# Shaping a minibinder against a ribonuclease H-like protein

The target was a ribonuclease H-like protein from Agaricomycetes.

Target sequence: MAFQAPLDRAAGPLVWIDCEMTGLDHKKDKIIEIAVLITDGNLQIVDEGIDYVVRTEKSILNGMDEWCTKTHGESGLTQACLTSQWTHDIVRQKVLSYIQKWVPHNTGVLAGSSVHVDRLFLLEQMPEVVNWLRYRIVDVSSVKELSHRWYPSVRDRPHEATHRALDDIKSSIEELKRYRTLIFNPSPAPEVQPGSSSTSNKQWGF

Starting binder sequence: GSGAGPNEQFSKAQKRAIIKHIYKNAVALPDAAKRLNEALNSSKNKAEGRREARRFIAEAKDPDAKEFYREALKLMQ

This is the structural model for those sequences.
């Protein structure tokens, strides 16, 4: 049985967002693709998600540097920007409505990989999306930093390059699931009453 | 395959992964992100891009910049 919208705070909803941009500067460069996937707190995807390409003026796309131009041209994103039926204003309304369907105000937590950067672009260009969510974030790159420090024998997985922002989100979710398995203690066994036979599944100390 | 020689280019998927890595680090490491981006703009092929990343790893004094370049090199494999 599928999840039913909306998720409450007890479900722990995570709102996974990934953006593609025309460049490095959140104050002047534009979001040209945005993907959203929602999971519960156990990282179960609740819906197929959304992925919108923003109709973007040719002059803005022509202003990208050579590396950006080659990259977005070869992926097909530049052509999709030129032909998208969705203006920026429509995309931000669709994204907000999608998130609002699944999570009440101040309930969902923004998630992603280095998502603080996406958050800077979103604050500039779609602030109502950020303002709907809680102030906290779940950033897979933060967990990776802790893994490197506390579990250096856990090897990084080879990066699997993808073609679309939704696929990048799915990869980030799988990476976080991997860290959950490899570097977080298993959920503790139910506490047993004193004097009964006990099975300890307690994890190692730090 | 046919891209194995000195003229091999980054794949479409590699270019996308690299640009995202640059975007995701541009606020925290603006100089490193710009330096890598400029090197990639001027590089003719994958071999040149990888050589520049290795040089940047060797030269970097800031451990965060060094790690940024190492992660980039992994994406260039």
């Amino acid at each position: 049985m599928a999840f039913q919208a909306p998720l409450d705070r007890a479900a722990g909803p995570l709102v996974w967002i990934d953006c593609e941009m025309t460049g490095l500067d959140h104050k002047k460069d534009k979001i040209i693709e945005i993907a959203v996937l929602i999971t519960d707190g156990n990282l179960q995807i609740v819906d197929e998600g959304i992925d919108y390409v923003v109709r973007t003026e040719k002059s803005i796309l022509n202003g990208m540097d050579e590396w950006c131009t080659k990259t977005h041209g070869e992926s097909g994103l530049t052509q999709a920007c030129l032909t998208s039926q969705w203006t920026h204003d429509i995309v931000r309304q669709k994204v907000l409505s999608y998130i609002q369907k699944w999570v009440p105000h101040n309930t969902g937590v923004l998630a992603g990989s280095s998502v603080h950067v996406d958050r800077l672009f979103l604050l500039e260009q779609m602030p109502e999306v950020v303002n709907w969510l809680r102030y906290r974030i779940v950033d897979v790159s933060s967990v990776k930093e802790l893994s490197h420090r506390w579990y250096p024998s856990v090897r990084d997985r080879p990066h699997e390059a993808t073609h679309r922002a939704l696929d990048d989100i799915k990869s980030s979710i799988e990476e976080l699931k991997r860290y959950r398995t490899l570097i977080f203690n298993p959920s503790p066994a139910p506490e047993v009453q004193p004097g009964s036979s006990s099975t300890s599944n307690k994890q190692w100390g730090f | 395959g046919s891209g194995a020689g000195p003229n091999e280019q980054f794949s479409k998927a590699q270019k996308r992964a690299i640009i995202k890595h640059i975007y995701k680090n541009a606020v925290a490491l603006p100089d490193a992100a710009k330096r890598l981006n400029e090197a990639l703009n001027s590089s003719k092929n994958k071999a040149e891009g990888r050589r520049e990343a290795r040089r940047f790893i060797a030269e970097a004094k800031d451990p965060d910049a060094k790690e940024f370049y190492r992660e980039a090199l992994k994406l260039m494999q």

Every structure and effect reported here came from a computed prediction of the interface, not from measurement.

## The central face of helix 1

The first variant combined Phe10Met, Arg16Thr and Lys24Leu. In the starting binder, Phe10 rested on target Trp67, Arg16 formed salt bridges with target Glu20 and Asp168, and Lys24 with target Asp18 and Asp118. On this prediction, the mutations would make binding much weaker. No reliable pose emerged, plausibly because an acidic surface had lost two positive partners. The start remained the incumbent, the best design so far.

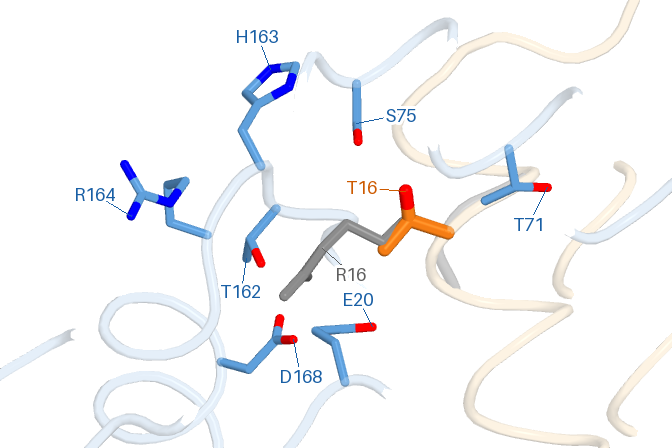
Arg16Thr laid onto the earlier pose near target Glu20 and Asp168, with the old side chain gray, the new one orange and target residues blue. The close-ups each come from a single predicted structure, whose polar contacts are dashed; only those that persist from model to model count as bonds in the text.

Arg16Met and Lys24Arg altered the same two salt-bridging residues. The pair was evaluated for its effect on binding, and the predicted call was unfavorable. The binder could not be placed with confidence. Since position 24 stayed positive, the lost charge at 16 was the likelier cause, though it was not tested alone.

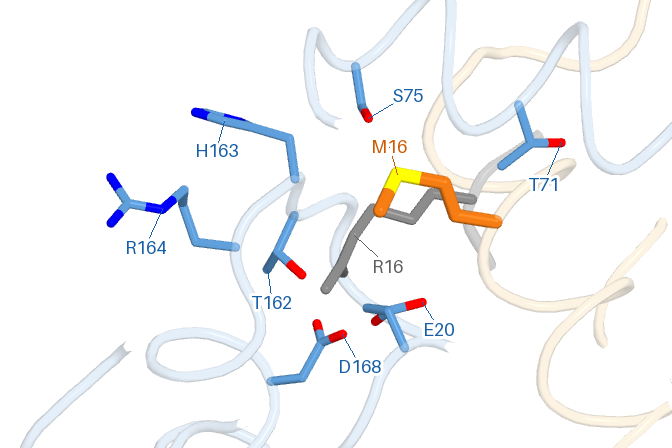
Arg16Met beside target Glu20, Thr162 and Asp168.

Tyr23Asn replaced a ring that lay against target Met21, Gly23 and Leu24 and hydrogen-bonded to target His72 and the Met21 backbone. As modelled, the mutant looked like a step backward. Its pose was uncertain; asparagine was probably too short and polar to cover the same surface.

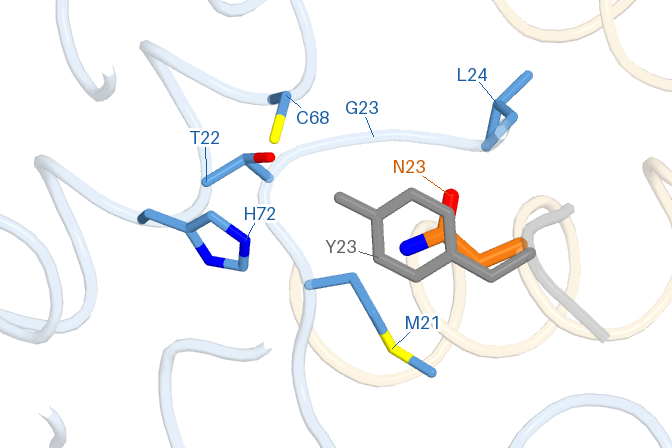
Tyr23Asn beside target Met21, Leu24 and His72.

Ile19Phe changed a residue in contact with target Trp67, Cys68 and Thr71. On this prediction, it would make binding stronger, and the variant became the incumbent. Phe19 kept target Trp67 and Cys68 and exchanged Thr71 for Leu24 and His72, suggesting that the larger ring filled the site better. Binder Tyr23 traded its hydrogen bonds for one to the backbone of target Cys19.

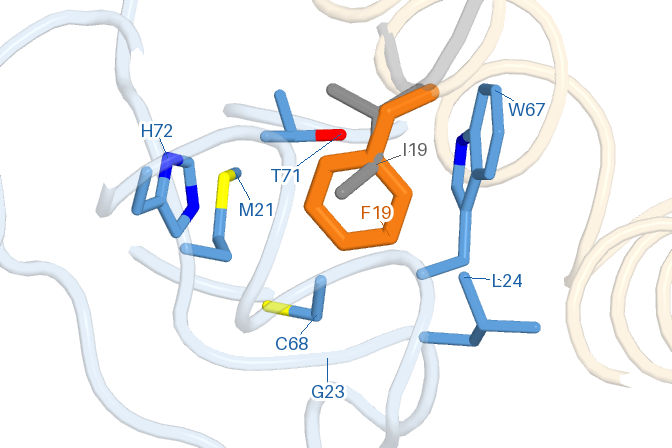
Ile19Phe among target Leu24, Trp67, Cys68 and His72.

## Helix 4 and the length of helix 1

Glu71Arg reversed a helix 4 charge that paired with target Lys144 but lay near the like charge of target Asp156. The predicted call on binding was neutral, and the incumbent stayed. Arg71 paired with target Glu145, while binder Lys74 lost its bridge to target Asp156, so gains and losses may have cancelled.

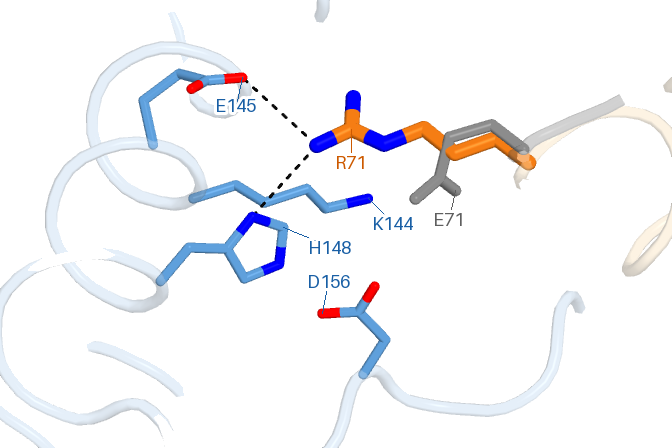
Glu71Arg near target Lys144, Glu145 and Asp156.

Ile22Val, Ala26Val and Val27Ala came together on helix 1, where Ile22 touched target Leu24, Ala26 grazed it, and Val27 met target Leu120. The modelled mutant looked like a setback. Both new valines touched target Leu24, but binder Phe19 and Asn37 no longer did, and Ala27 had no stable partner. The redistributed bulk apparently fitted less well.

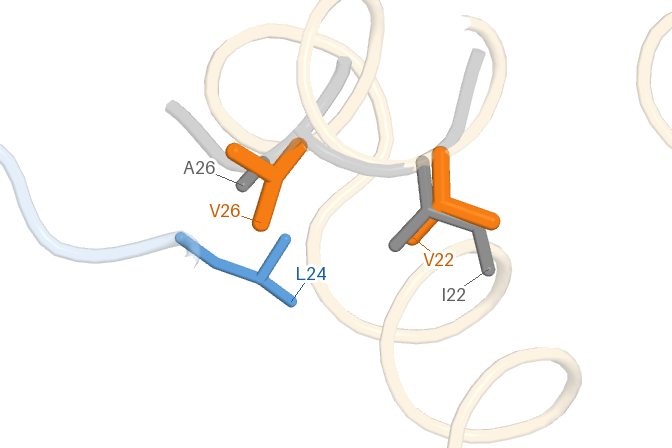
Ile22Val and Ala26Val around target Leu24.

The next variant carried Lys15Tyr, Lys20His and Asn37Arg. Lys15 had paired with target Glu74, Lys20 with target Asp18, Glu20 and Asp168, and Asn37 had hydrogen-bonded to target Asp65. On this prediction, the set would make binding far weaker. No dependable pose was found. Losing both lysines' salt bridges was a reasonable explanation, although the three effects could not be separated.

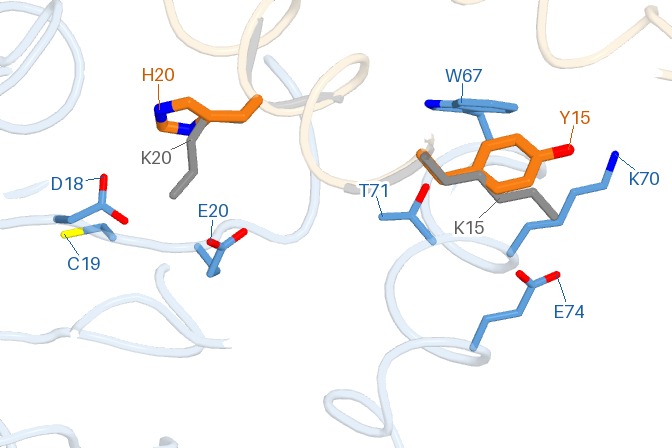
Lys15Tyr and Lys20His laid onto the earlier pose near target Asp18, Glu20, Trp67 and Glu74.

Arg16Gln, Tyr23Leu and Lys24Asn replaced two partners of the target's acidic cluster and the ring against target Met21 and Leu24. The computed verdict on binding was unfavorable. Gln16 touched only target Thr71, Leu23 added target Val117 and Phe121, and Asn24 hydrogen-bonded to target Ser114. These neutral contacts seemingly could not repay the salt bridges lost here and at binder Lys20, Glu71 and Lys74.

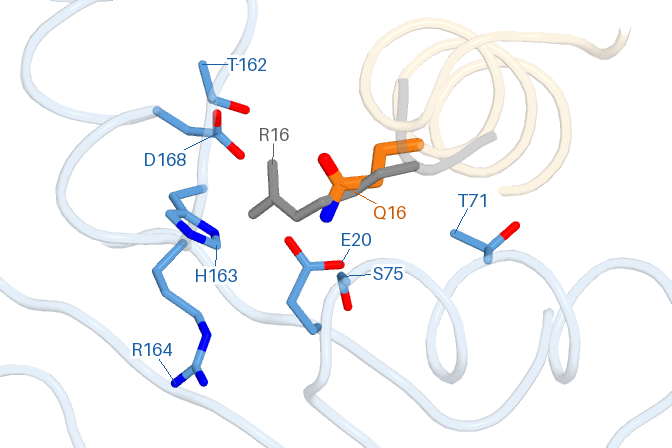
Arg16Gln near target Glu20, Thr71 and Asp168.

## Around target Trp67 and Leu24

Leu40Val and Asn41Gly on helix 2 were joined by Leu75Tyr on helix 4. Leu40 had leaned on target Trp67, Asn41 had touched target Glu66 and bonded to the Trp67 backbone, and Leu75 had met target His159. In the prediction, this mutant looked like a large improvement, and all three mutations were carried forward. Val40 and Tyr75 kept their predecessors' partners, the Gly41 backbone hydrogen-bonded to target Lys70, and binder Asn37 reached target Trp67. Smaller residues may have let helix 2 settle more closely.

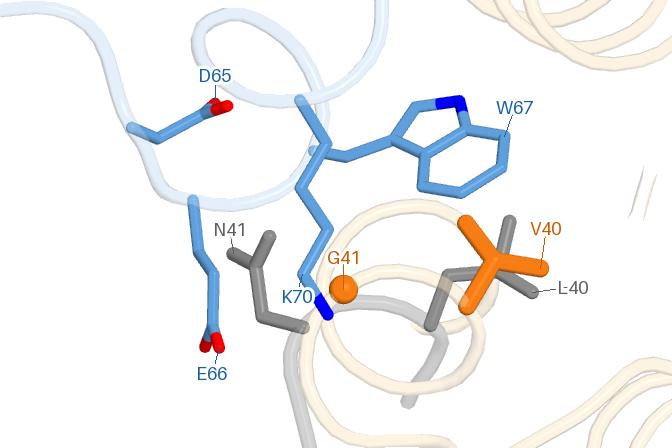
Asn41Gly and Leu40Val beside target Glu66, Trp67 and Lys70.

Gly41Asn alone then reverted the residue whose backbone bonded to target Lys70. On this prediction, it would make binding much weaker, so glycine stayed. Asn41 touched target Glu66 and Trp67 and regained its old hydrogen bond in place of the one to Lys70. This single change isolated a large contribution from glycine in this design, perhaps because having no side chain allowed a better backbone approach.

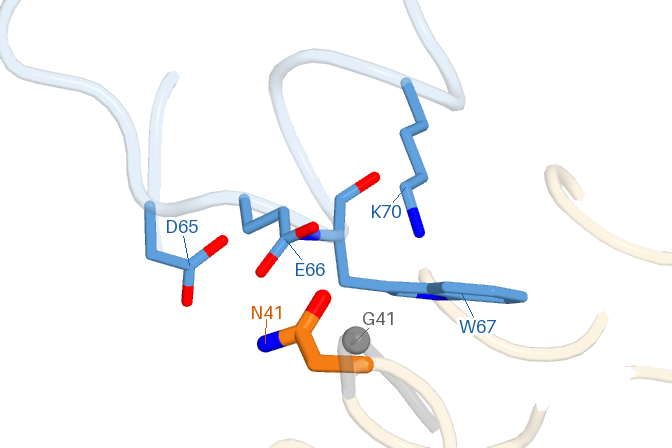
Gly41Asn beside target Glu66, Trp67 and Lys70.

Phe19Met and Ala26Leu changed two residues touching target Leu24; Phe19 also met target Gly23, Trp67, Cys68, Thr71 and His72. The pair was evaluated for binding, and the predicted call was strongly unfavorable. Leu26 still touched target Leu24, but Met19 kept only target Trp67, Cys68 and Thr71, and binder Lys20 lost its bridge to target Asp168. A flexible chain probably replaced the ring poorly, though bulk at 26 may have contributed.

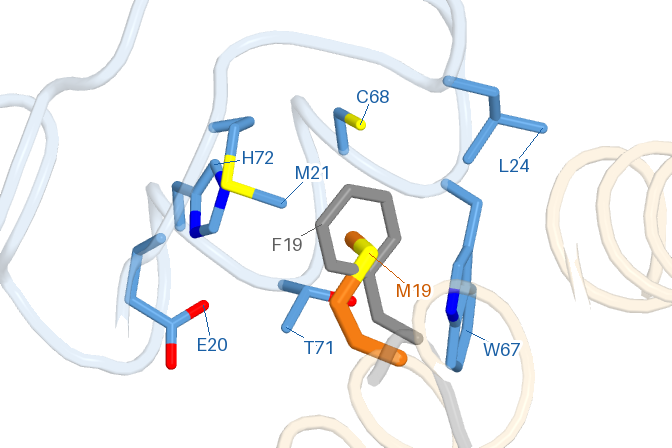
Phe19Met among target Leu24, Trp67, Cys68 and His72.

Arg16Tyr and Ile22His replaced the arginine bridging target Glu20 and Asp168 and the isoleucine on target Leu24. As modelled, the mutant looked like a long step backward. It had no trustworthy pose. Every variant lacking Arg16 had fared worse, consistent with a need for its charge, although each carried other mutations.

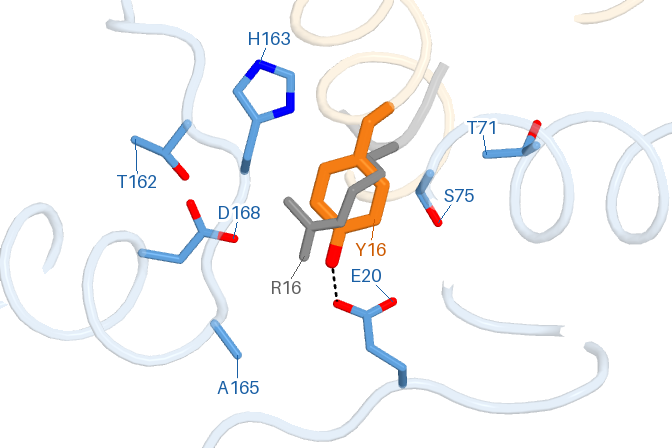
Arg16Tyr near target Glu20, His163 and Asp168.

## The rim of the interface

Phe10Ile and Tyr75Phe altered the rings resting on target Trp67 and His159, respectively. On this prediction, they would make binding far weaker. Both replacements kept those partners, and only the contact between binder Asn37 and target Trp67 disappeared. The contacts did not explain so large a drop.

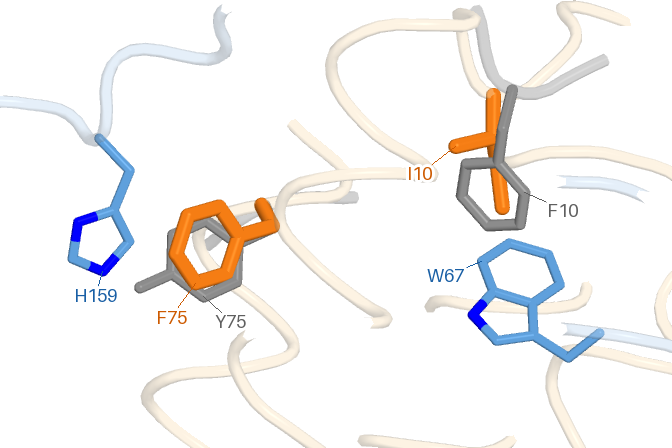
Phe10Ile and Tyr75Phe with target Trp67 and His159.

Lys12Pro and Tyr75Leu changed residues lying against target Glu74 and His159, respectively. The computed call on binding was favorable, and this variant became the incumbent. Pro12 still touched target Glu74, whereas the restored Leu75 had no lasting contact. With no contact gained, one possibility was that proline steadied the start of helix 1, but its effect was not isolated.

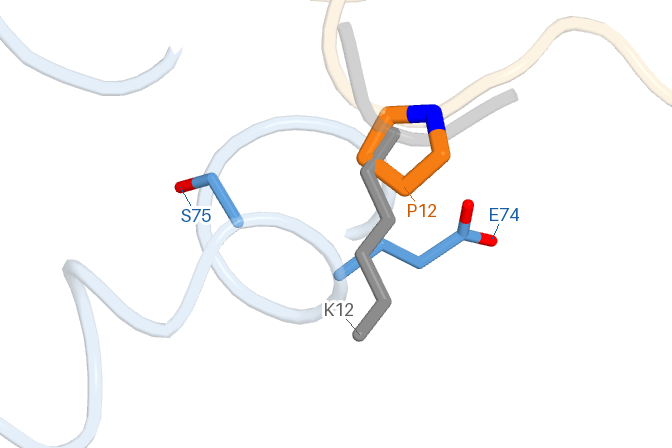
Lys12Pro beside target Glu74 and Ser75.

Glu71Asp shortened the acid that paired with target Lys144 and sat near target Asp156. In the prediction, the mutant looked like a wash, and it was not kept. Asp71 made no consistent contact, so losing an attraction may have been offset by relieving a repulsion.

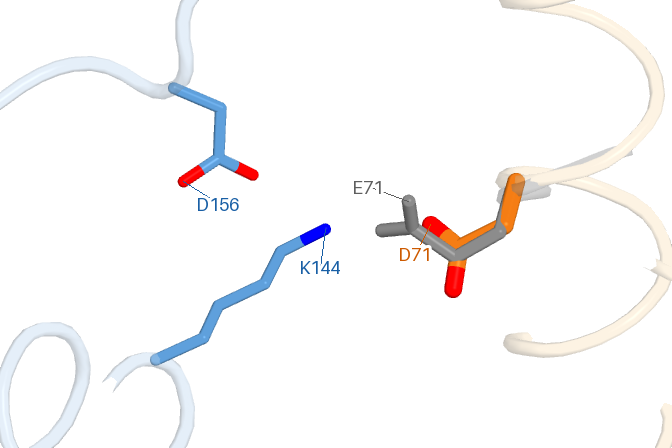
Glu71Asp near target Lys144 and Asp156.

Pro12Lys, Ser43Asp and Lys74Arg were tested together. Pro12 had touched target Glu74, Ser43 had brushed target Lys70, and Lys74 had paired with target Asp156. On this prediction, the set would make binding much weaker. Each new residue kept the same partner, but binder Phe10 lost target Trp67 and binder Phe19 lost target Gly23 and Leu24. That fitted a role for proline in positioning helix 1, without proving it.

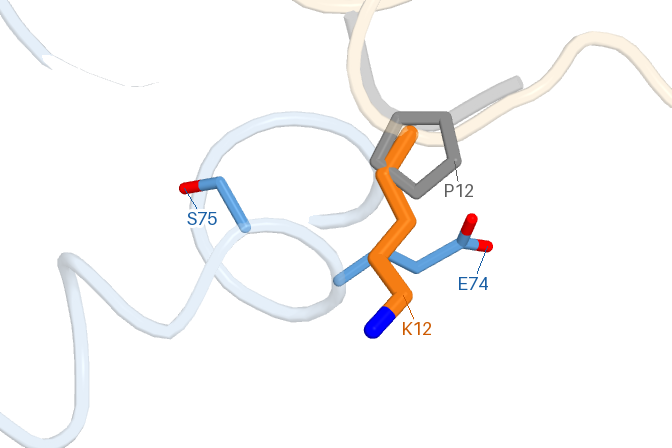
Pro12Lys beside target Glu74 and Ser75.

Glu67Asp shortened a helix 4 acid close to the like charge of target Glu145. Its effect on binding was evaluated, and the predicted call was neutral, so Glu67 stayed. Asp67 had no steady partner, which suggested that the repulsion had cost little.

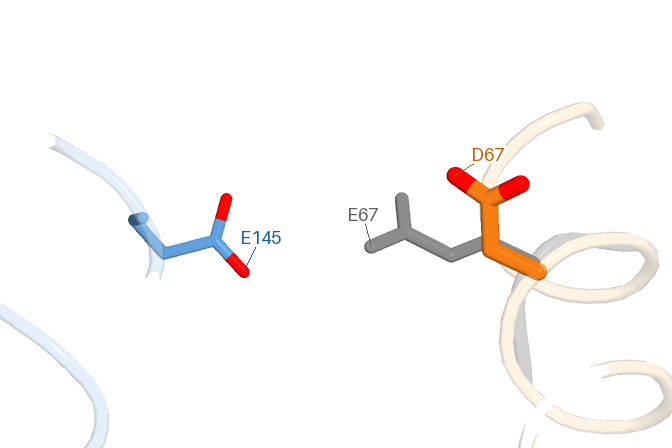
Glu67Asp near target Glu145.

Phe10Asp, Ala13Arg and Ala33Glu put charges where Phe10 met target Trp67, Ala13 met target Ala161, and Ala33 skimmed target Leu24. The modelled mutant looked like a major step backward and was not kept. No convincing pose remained, possibly because charged groups were costly to bury against these nonpolar partners.

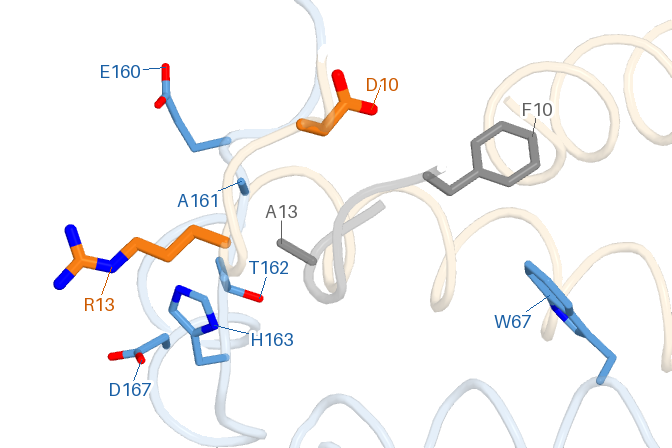
Ala13Arg and Phe10Asp laid onto the earlier pose near target Trp67 and Ala161.

## The interface as a whole

The best design overall carried Lys12Pro, Ile19Phe, Leu40Val and Asn41Gly. It had a confidently modelled interface and was predicted to bind far better than the start.

Final binder sequence: GSGAGPNEQFSPAQKRAIFKHIYKNAVALPDAAKRLNEAVGSSKNKAEGRREARRFIAEAKDPDAKEFYREALKLMQ

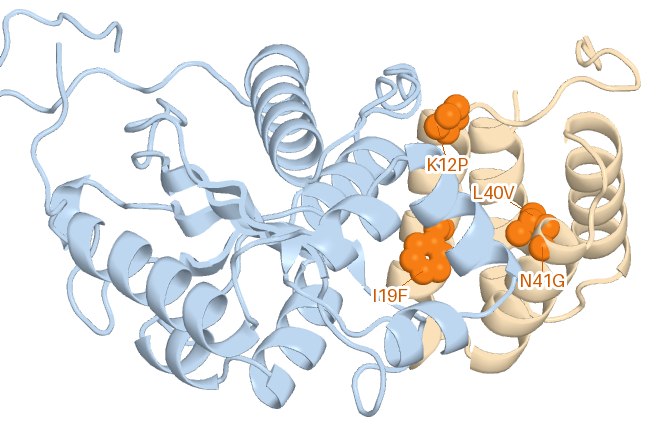
The final complex, with the target pale blue, the binder pale orange and side chains that differ from the start as orange spheres.

The predictions favored a helix presenting long, positive side chains (Arg16, Lys20 and Lys24) to target Asp18, Glu20, Asp118 and Asp168, although these positions were only ever changed alongside others. Single mutations supported aromatic rings at binder positions 19 and 23, which together covered target Met21, Leu24, Trp67 and His72, and glycine at 41, whose backbone met target Lys70. Combined mutations gave less direct support to binder Phe10, Pro12, Ile22 and a small Ala26, while the separate value of Val40 remained unknown.

The predictions disfavored neutralizing the basic residues facing the acidic cluster, replacing the central rings with smaller or more flexible side chains, restoring asparagine at 41, and placing charges against the target's nonpolar patches. Adjusting binder Glu67 or Glu71 at the rim made little predicted difference.